A phenylalanine on a helix, with isoleucines and a run of acidic residues nearby, marks this site on a GCN5-like N-acetyltransferase from Bacillales. The binder is a nanobody. Nothing here has been tested at the bench: structures and effects on binding alike are a model's predictions.

Target sequence: MLKVLKVVTDEQIQDAFNVRTKVFVEEQNVPSELEIDELEAEAAHFVLYNEGLPIGAGRFRVVDNYGKIERICVLKDQRKSGAGVLIMNAIEGYAKSFPLNLLKLNAQISAIPFYEKLGYTVVSSEFLDAGIPHKTMEKHI

Starting nanobody: QLQLVESGGGLVQAGGSMRLSCAASRNVSGDLVGWHRQAPGKQRELVAKILFVFTSYADSVKGRFTISRDNTKNTVYLQMNSLKVEDTAVYYCAAADLTLQKKYWGQGTQVTVSS

The two are predicted to dock like this:
């Protein structure tokens, strides 16, 4: 059973960061000092469990008048249709509790089709983040 | 509530070493813990931070300062080596509770580096 939780306990935050480490640091070779930043305390954190095992994560923060979605990841061996959608649905549902009309994210190039199916539109040229090509995407809500 | 108490500051000659301690009233292994410093007439600046196994440092202290944690003592350390006069400041421990989205500060400890 797949379940997304907004983090409210120390165990859940540890689970979210373990997943982020496996995907971004170990798989994608993002330097660990770049993966954890000063914005962690400003963010709401989310973790996806598959039958009690943490397999996905993400975070959300309010920036001025828009919501920023960051750190969306699913463990490599758990990348099935629906896992990433569950994380995004939970974060977008949480975002609706704020007086926001815009969501933004920086998508890795390979993930752009995934976000397009969720209603996001590319709004920038390509740029590098931690050596990986990205584009900024937006969704009006 | 989280309480943080810094200790280990004092007077040290340039080139010397000093270790600061930040004793927490509970386990902070899941908190983003950082050392900040404020020199007279300057803004408080982040010096080092730790969350789980991840550490990060300000450029001005890289290679000289090391942040570490002992979870059995609920204590976070800042080992400061090759100290410079410009490291003179009040050093503060801060912890951010990521589940409550709330930050806590200690009272500070003075570090004075003499030439």
């Amino acid at each position: 059973m797949l379940k997304v939780l907004k983090v409210v306990t120390d165990e859940q935050i540890q689970d979210a960061f373990n997943v982020r480490t496996k995907v971004f640091v170990e798989e994608q070779n993002v330097p660990s000092e770049l993966e954890i930043d000063e914005l962690e305390a400003e963010a709401a954190h989310f973790v996806l469990y598959n039958e009690g095992l943490p397999i996905g994560a993400g975070r959300f923060r309010v920036v001025d008048n828009y919501g920023k979605i960051e750190r969306i990841c699913v463990l490599k061996d758990q990348r099935k249709s629906g896992a990433g959608v569950l994380i995004m649905n939970a974060i977008e549902g949480y975002a609706k509790s704020f007086p926001l009309n815009l969501l933004k994210l920086n998508a890795q190039i390979s993930a752009i089709p995934f976000y397009e199916k969720l209603g996001y539109t590319v709004v920038s040229s390509e740029f590098l983040d931690a050596g990986i090509p990205h584009k900024t995407m937006e969704k009006h809500i | 509530q989280l309480q943080l108490v810094e200790s280990g500051g004092g007077l040290v000659q340039a080139g010397g070493s000093m270790r600061l301690s930040c004793a927490a009233s509970r386990n902070v292994s899941g908190d983003l813990v950082g050392w900040h410093r404020q020199a007279p007439g300057k803004q408080r600046e982040l010096v080092a931070k730790i969350l789980f196994v991840f550490t990060s440092y300000a450029d001005s202290v890289k290679g000289r300062f090391t942040i570490s944690r002992d979870n059995t003592k609920n204590t976070v350390y800042l080992q400061m080596n090759s100290l410079k006069v410009e490291d003179t400041a009040v050093y503060y421990c801060a912890a951010a509770d990521l589940t409550l989205q709330k930050k806590y500060w200690g009272q500070g400890t003075q570090v004075t580096v003499s030439s």

Residues are numbered sequentially along each chain, not by antibody convention. Every mutation is in the binder, and each variant is compared with the parent, the best design up to that point.

## Positions 32 and 51

Q: Is it true that L32→W in CDR1 with L51→F in CDR2 would leave binding unaffected?

A: No, predicted binding drops, and the starting design remains the parent. Binder L32 rests against target E40, while binder L51 touches target F17 and I36. With both enlarged to aromatics, the nanobody cannot be placed reliably. Crowding is plausible, but this pair does not show which mutation is responsible.

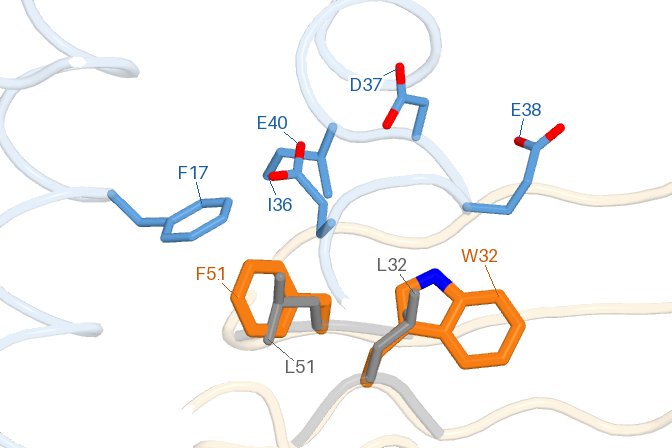
L32→W and L51→F near target F17, I36 and E40, with old side chains gray, new ones orange and target residues blue. In every panel, a dashed line is a polar contact in that particular model; the text goes by what most predictions agree on, which may be fewer bonds.

## Position 30

Q: If the parent acquires G30→A in CDR1, which way does binding move?

A: Upward, the model predicts, and the mutation is carried forward. The glycine only grazes target I13, whereas alanine sits against target D10. Binder Q101 gains a hydrogen bond to the backbone of target A43, and binder D31 is no longer close to the like charge of target D10. The added methyl group may help settle the loop.

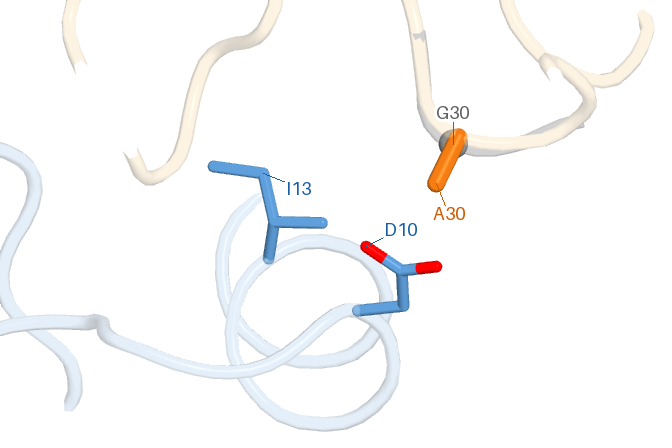
G30→A beside target D10 and I13.

## Positions 30 and 99

Q: True or false: the variant with A30→R and, in CDR3, T99→S binds less tightly than the parent.

A: True, as modelled, so neither is kept. The arginine adds a salt bridge to target E11 and a hydrogen bond to target Q14. The serine hydrogen-bonds to target D10 but gives up target V8. Elsewhere, binder K49 loses its salt bridge to target E38, and binder F52 leaves target I13. The new polar contacts apparently fail to repay these losses.

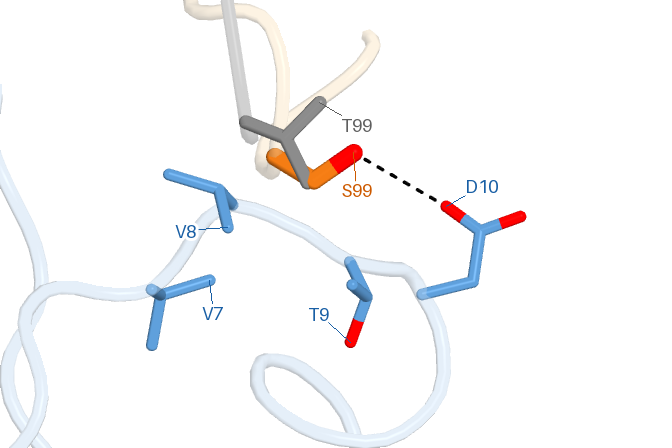
T99→S beside target V7, V8, T9 and D10.

## Positions 32 and 98

Q: Would binding be unaffected by L32→W together with L98→P in CDR3?

A: No, computed binding falls sharply, and the parent stands. Binder L98 normally nestles among target I13, F17, E40 and A41, and binder L32 also meets target E40. The variant has no dependable bound arrangement. Proline could distort CDR3 and tryptophan could crowd the interface, but their effects are not separated here.

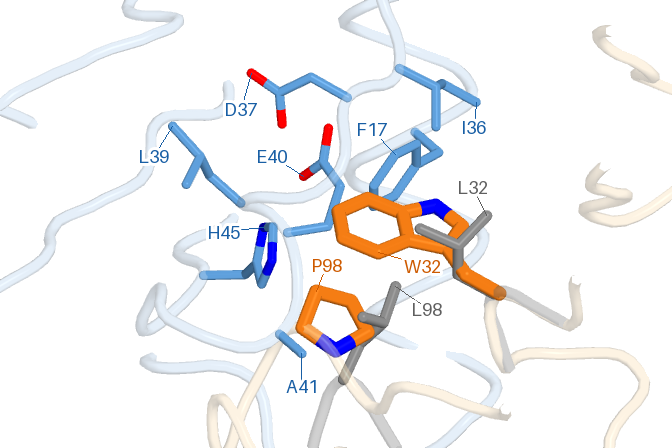
L32→W and L98→P, overlaid on the parent's pose, near target F17, I36, E40 and A41.

## Position 98

Q: Suppose the parent takes L98→V alone. Where does binding go?

A: Far downward in the prediction, so leucine stays. No convincing complex emerges. Valine is also hydrophobic, but it is shorter and branches next to the backbone. It probably cannot span the gap from target I13 and F17 to target E40 and A41, which suggests that shape matters here as well as hydrophobicity.

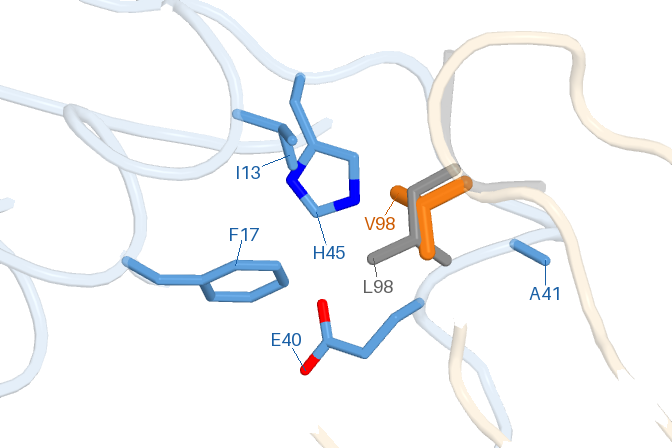
L98→V among target I13, F17, E40, A41 and H45.

## Position 52

Q: True or false: F52→Q in CDR2 loosens binding.

A: True, predicted binding is weaker, and phenylalanine is retained. Its ring lies against I13, Q14 and F17 on the target helix, while glutamine only brushes target Q14, F17 and N18. A flexible polar side chain seems a poor substitute for a broad nonpolar face on this surface.

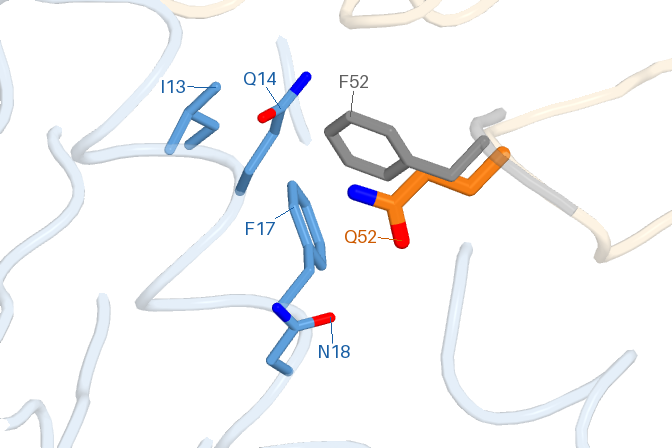
F52→Q beside target I13, Q14, F17 and N18.

## Positions 31 and 54

Q: Is it true that D31→F in CDR1 with F54→L in CDR2 makes no difference to binding?

A: No, binding is expected to drop steeply, and both are set aside. Binder D31 has no steady partner in the parent, but binder F54 covers target T21, S32 and I36. The model cannot settle on a placement for the variant. Losing that ring may be costly, though the new ring in CDR1 could also contribute.

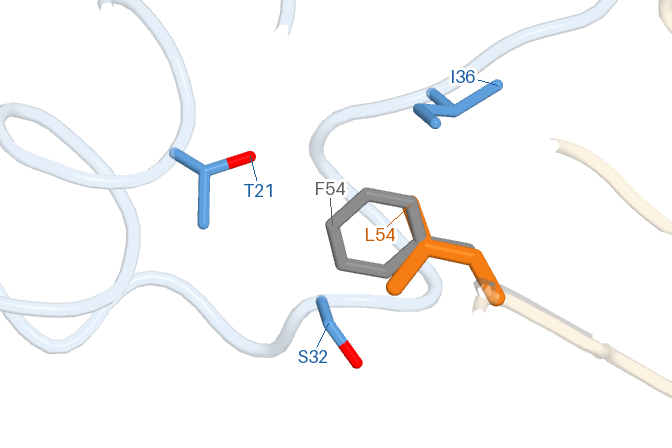
F54→L, overlaid on the parent's pose, near target T21, S32 and I36.

## Position 49

Q: If the parent acquires K49→H in CDR2, in which direction does binding move?

A: Strongly upward, by prediction, and this variant becomes the parent. Lysine forms a salt bridge with target E38 and a hydrogen bond to the backbone of target I36. Histidine instead packs against target D37 and E38 and hydrogen-bonds to the latter. A compact polar ring appears to suit this acidic stretch better than a long, flexible cation.

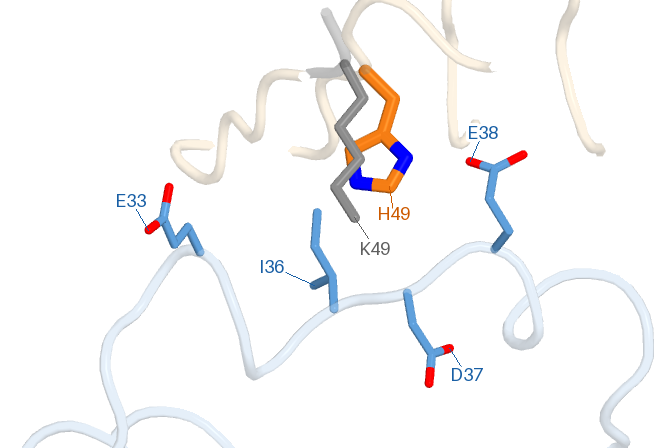
K49→H beside target E33, I36, D37 and E38.

## Position 101

Q: True or false: the Q101→W variant, altered in CDR3, binds less tightly than the parent.

A: True, and by a wide computed margin, so glutamine stays. Tryptophan preserves the packing against target A43 and A44 and the backbone hydrogen bond to A43, but loses the one to target E42. Binder L32 shifts from target E40 to E38, and binder A96 loses target A41. The bulky ring may be displacing neighbouring parts of the interface.

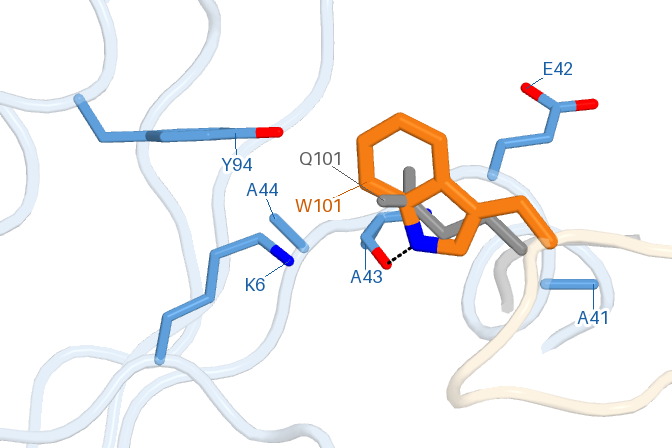
Q101→W near target A41, E42, A43, A44 and Y94.

## Positions 49 and 54

Q: Would H49→K combined with F54→L leave binding as it is?

A: No, modelled binding is much weaker, and the parent is unchanged. The pair removes the histidine that meets target D37 and E38 and the ring that covers target T21, V25, S32 and I36. No trustworthy pose results. Lysine has already ranked well below histidine, so the leucine's share of the loss is uncertain.

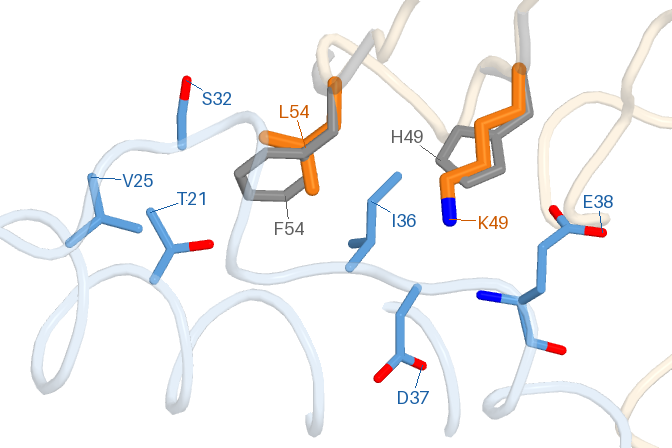
H49→K and F54→L, overlaid on the parent's pose, near target T21, V25, S32, I36, D37 and E38.

## Position 51

Q: Suppose L51→F is made on its own. Which way does binding go?

A: Downward, the model suggests, and leucine is kept. Phenylalanine still touches target F17 and I36 and also reaches target I13. However, binder H49 loses its packing against target D37 and E38, and binder F52 loses target F17. The larger residue seems to gain its contact at its neighbours' expense.

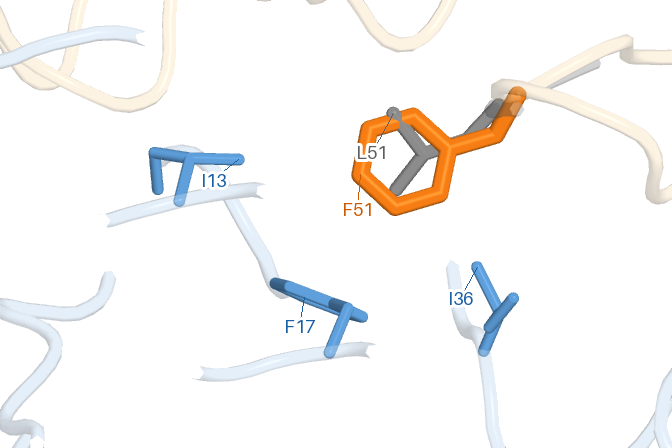
L51→F beside target I13, F17 and I36.

## Positions 56 and 96

Q: True or false: S56→D in CDR2 with A96→P in CDR3 weakens binding.

A: True, the predicted loss is large, and neither is adopted. In the parent, binder S56 skims target E33 and binder A96 rests on target A41. The variant's position on the target is unresolved. Aspartate may repel the glutamate, and proline may strain the start of CDR3; either or both could account for the result.

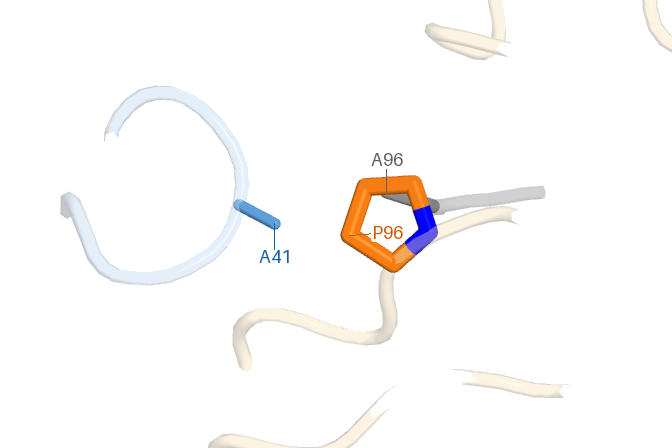
A96→P, overlaid on the parent's pose, beside target A41.

## Position 99

Q: Is it true that T99→I would leave binding unaffected?

A: Yes, predicted binding is essentially level, and the parent keeps threonine. Both side chains lie against target V8 and T9. Binder H49 picks up target I36, while target A41 trades binder A96 for binder Q101. Threonine and isoleucine both branch near the backbone, so that shape may matter more than the hydroxyl.

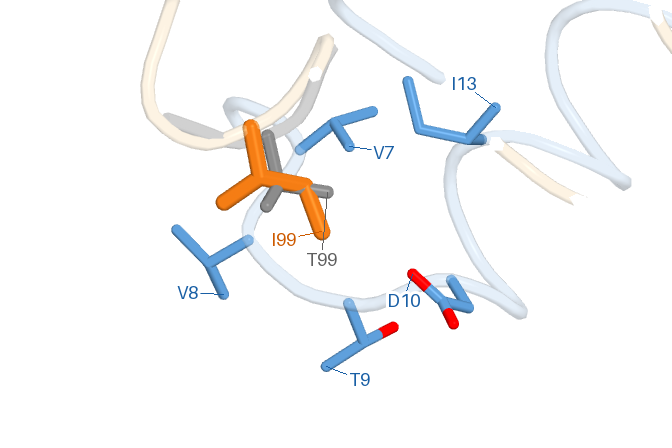
T99→I beside target V7, V8, T9, D10 and I13.

## Positions 54 and 99

Q: If the parent acquires F54→L and T99→R, where does binding head?

A: Steeply downward, as computed, so the pair is dropped. In the parent, binder F54 covers target T21, V25, S32 and I36, and binder T99 meets target V8 and T9; the variant finds no reliable fit. Each variant so far containing F54→L fares badly, which casts suspicion on losing the ring, but each also carries a second mutation.

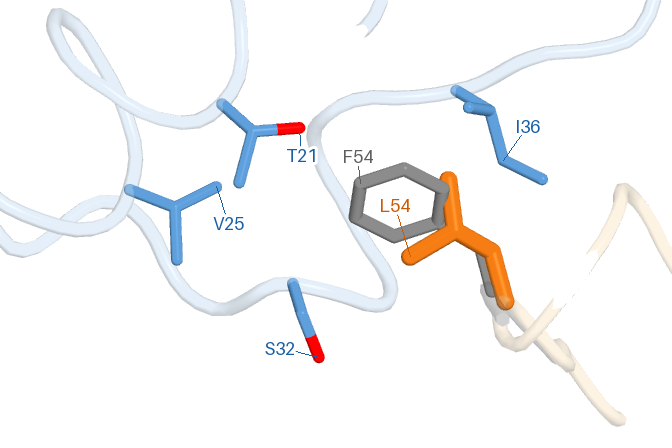
F54→L, overlaid on the parent's pose, near target T21, V25, S32 and I36.

## Position 30 again

Q: True or false: the reversal A30→G binds less tightly than the parent.

A: True, according to the prediction, and alanine remains. Glycine gives up the contact with target D10 and merely skims target I13, although binder L32 gains a contact with target E38. This agrees with the earlier comparison: the methyl group appears useful with either lysine or histidine at binder position 49.

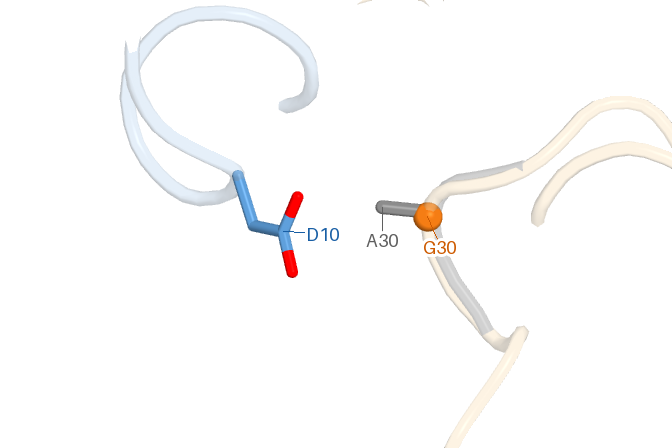
A30→G beside target D10.

## Positions 52 and 96

Q: Would binding be indifferent to F52→T combined with A96→W?

A: No, predicted binding falls a long way, and neither mutation is kept. In the parent, binder F52 lies across target I13, Q14 and F17, and binder A96 sits against target A41. The variant cannot be positioned with any certainty. Threonine may cover too little of the helix, and tryptophan may not fit where alanine does, but the pair leaves the cause open.

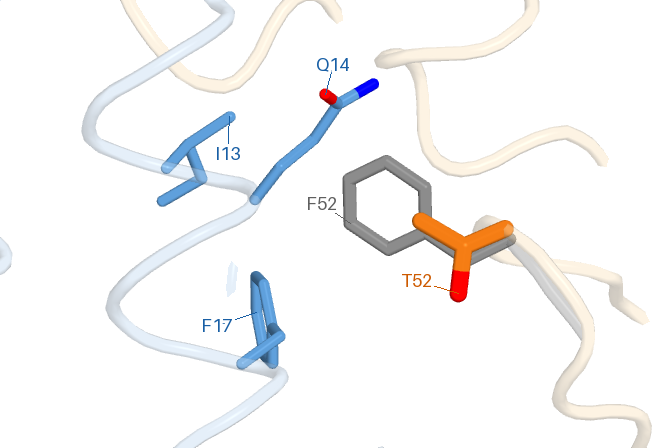
F52→T beside target I13, Q14 and F17.

## Position 49 again

Q: If the parent acquires H49→F, which way does binding move?

A: Downward, as modelled, and histidine is retained. Phenylalanine packs against target I36 and D37 but cannot make histidine's hydrogen bond to target E38. The salt bridge from binder K103 to that glutamate also disappears. A ring alone seems insufficient, and histidine's polar nitrogens probably explain part of its advantage.

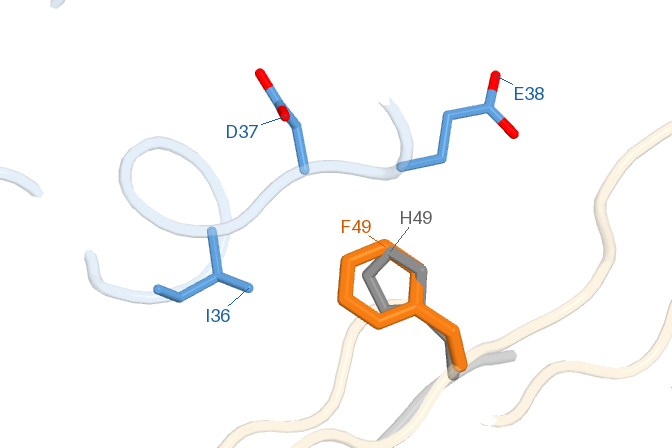
H49→F beside target I36, D37 and E38.

## Positions 53 and 100

Q: True or false: the variant with V53→Q in CDR2 and L100→I in CDR3 binds less tightly than the parent.

A: False; it is predicted to bind more tightly, and both mutations are carried forward. Neither position touches the target steadily, before or after. Binder L32 gains a contact with target E38, but that also happens in variants that rank lower. The contacts do not explain the gain, and neither mutation can be credited alone.

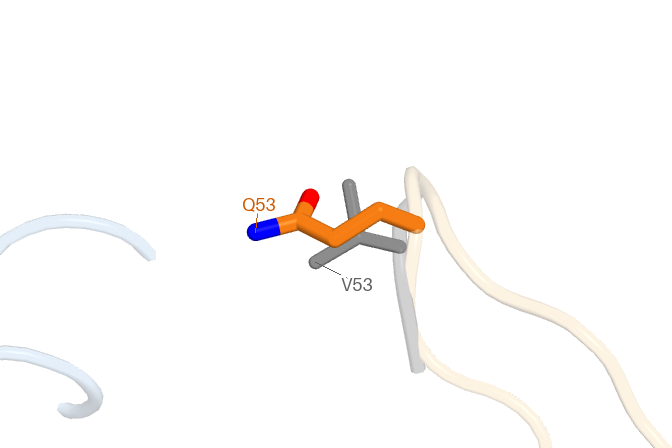
V53→Q, with no target residue close enough to be drawn.

## What this target wants

The best design overall carries G30→A, K49→H, V53→Q and L100→I. It ranks far above the start, and its interface is predicted with confidence.

Final nanobody: QLQLVESGGGLVQAGGSMRLSCAASRNVSADLVGWHRQAPGKQRELVAHILFQFTSYADSVKGRFTISRDNTKNTVYLQMNSLKVEDTAVYYCAAADLTIQKKYWGQGTQVTVSS

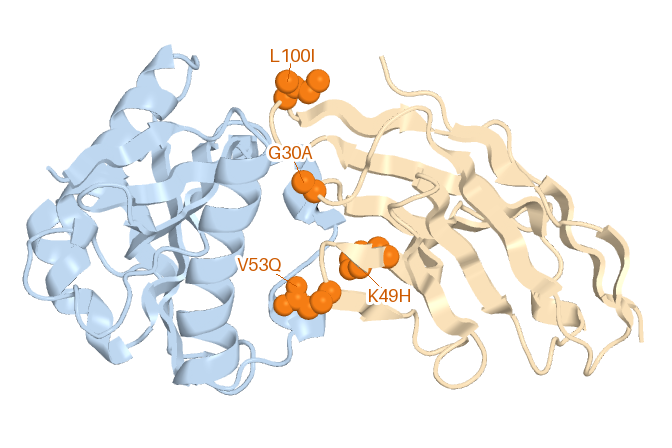
The whole final complex, with the target pale blue, the binder pale orange and the side chains that differ from the start shown as orange spheres.

The predictions favor a closely fitted nonpolar core around target I13, F17 and I36. On the binder, that means leucine rather than valine at 98, leucine rather than phenylalanine at 51, and phenylalanine rather than a polar residue at 52. Phenylalanine at 54 also looks worth keeping, though it is never changed alone.

At target D37 and E38, they favor histidine at binder position 49, which both packs and hydrogen-bonds, over lysine or phenylalanine. Binder H36 and K103 give target E38 further polar partners. Elsewhere on the binder, they favor alanine at 30 against target D10, threonine or isoleucine at 99 against target V8 and T9, and glutamine at 101 to meet the backbone of target A43.

They argue against tryptophan at binder position 101 and, less certainly because those mutations come in pairs, against tryptophan at 32 or 96 and proline at 96 or 98. Extra bulk or a new salt bridge is best avoided when it costs neighbouring residues their contacts.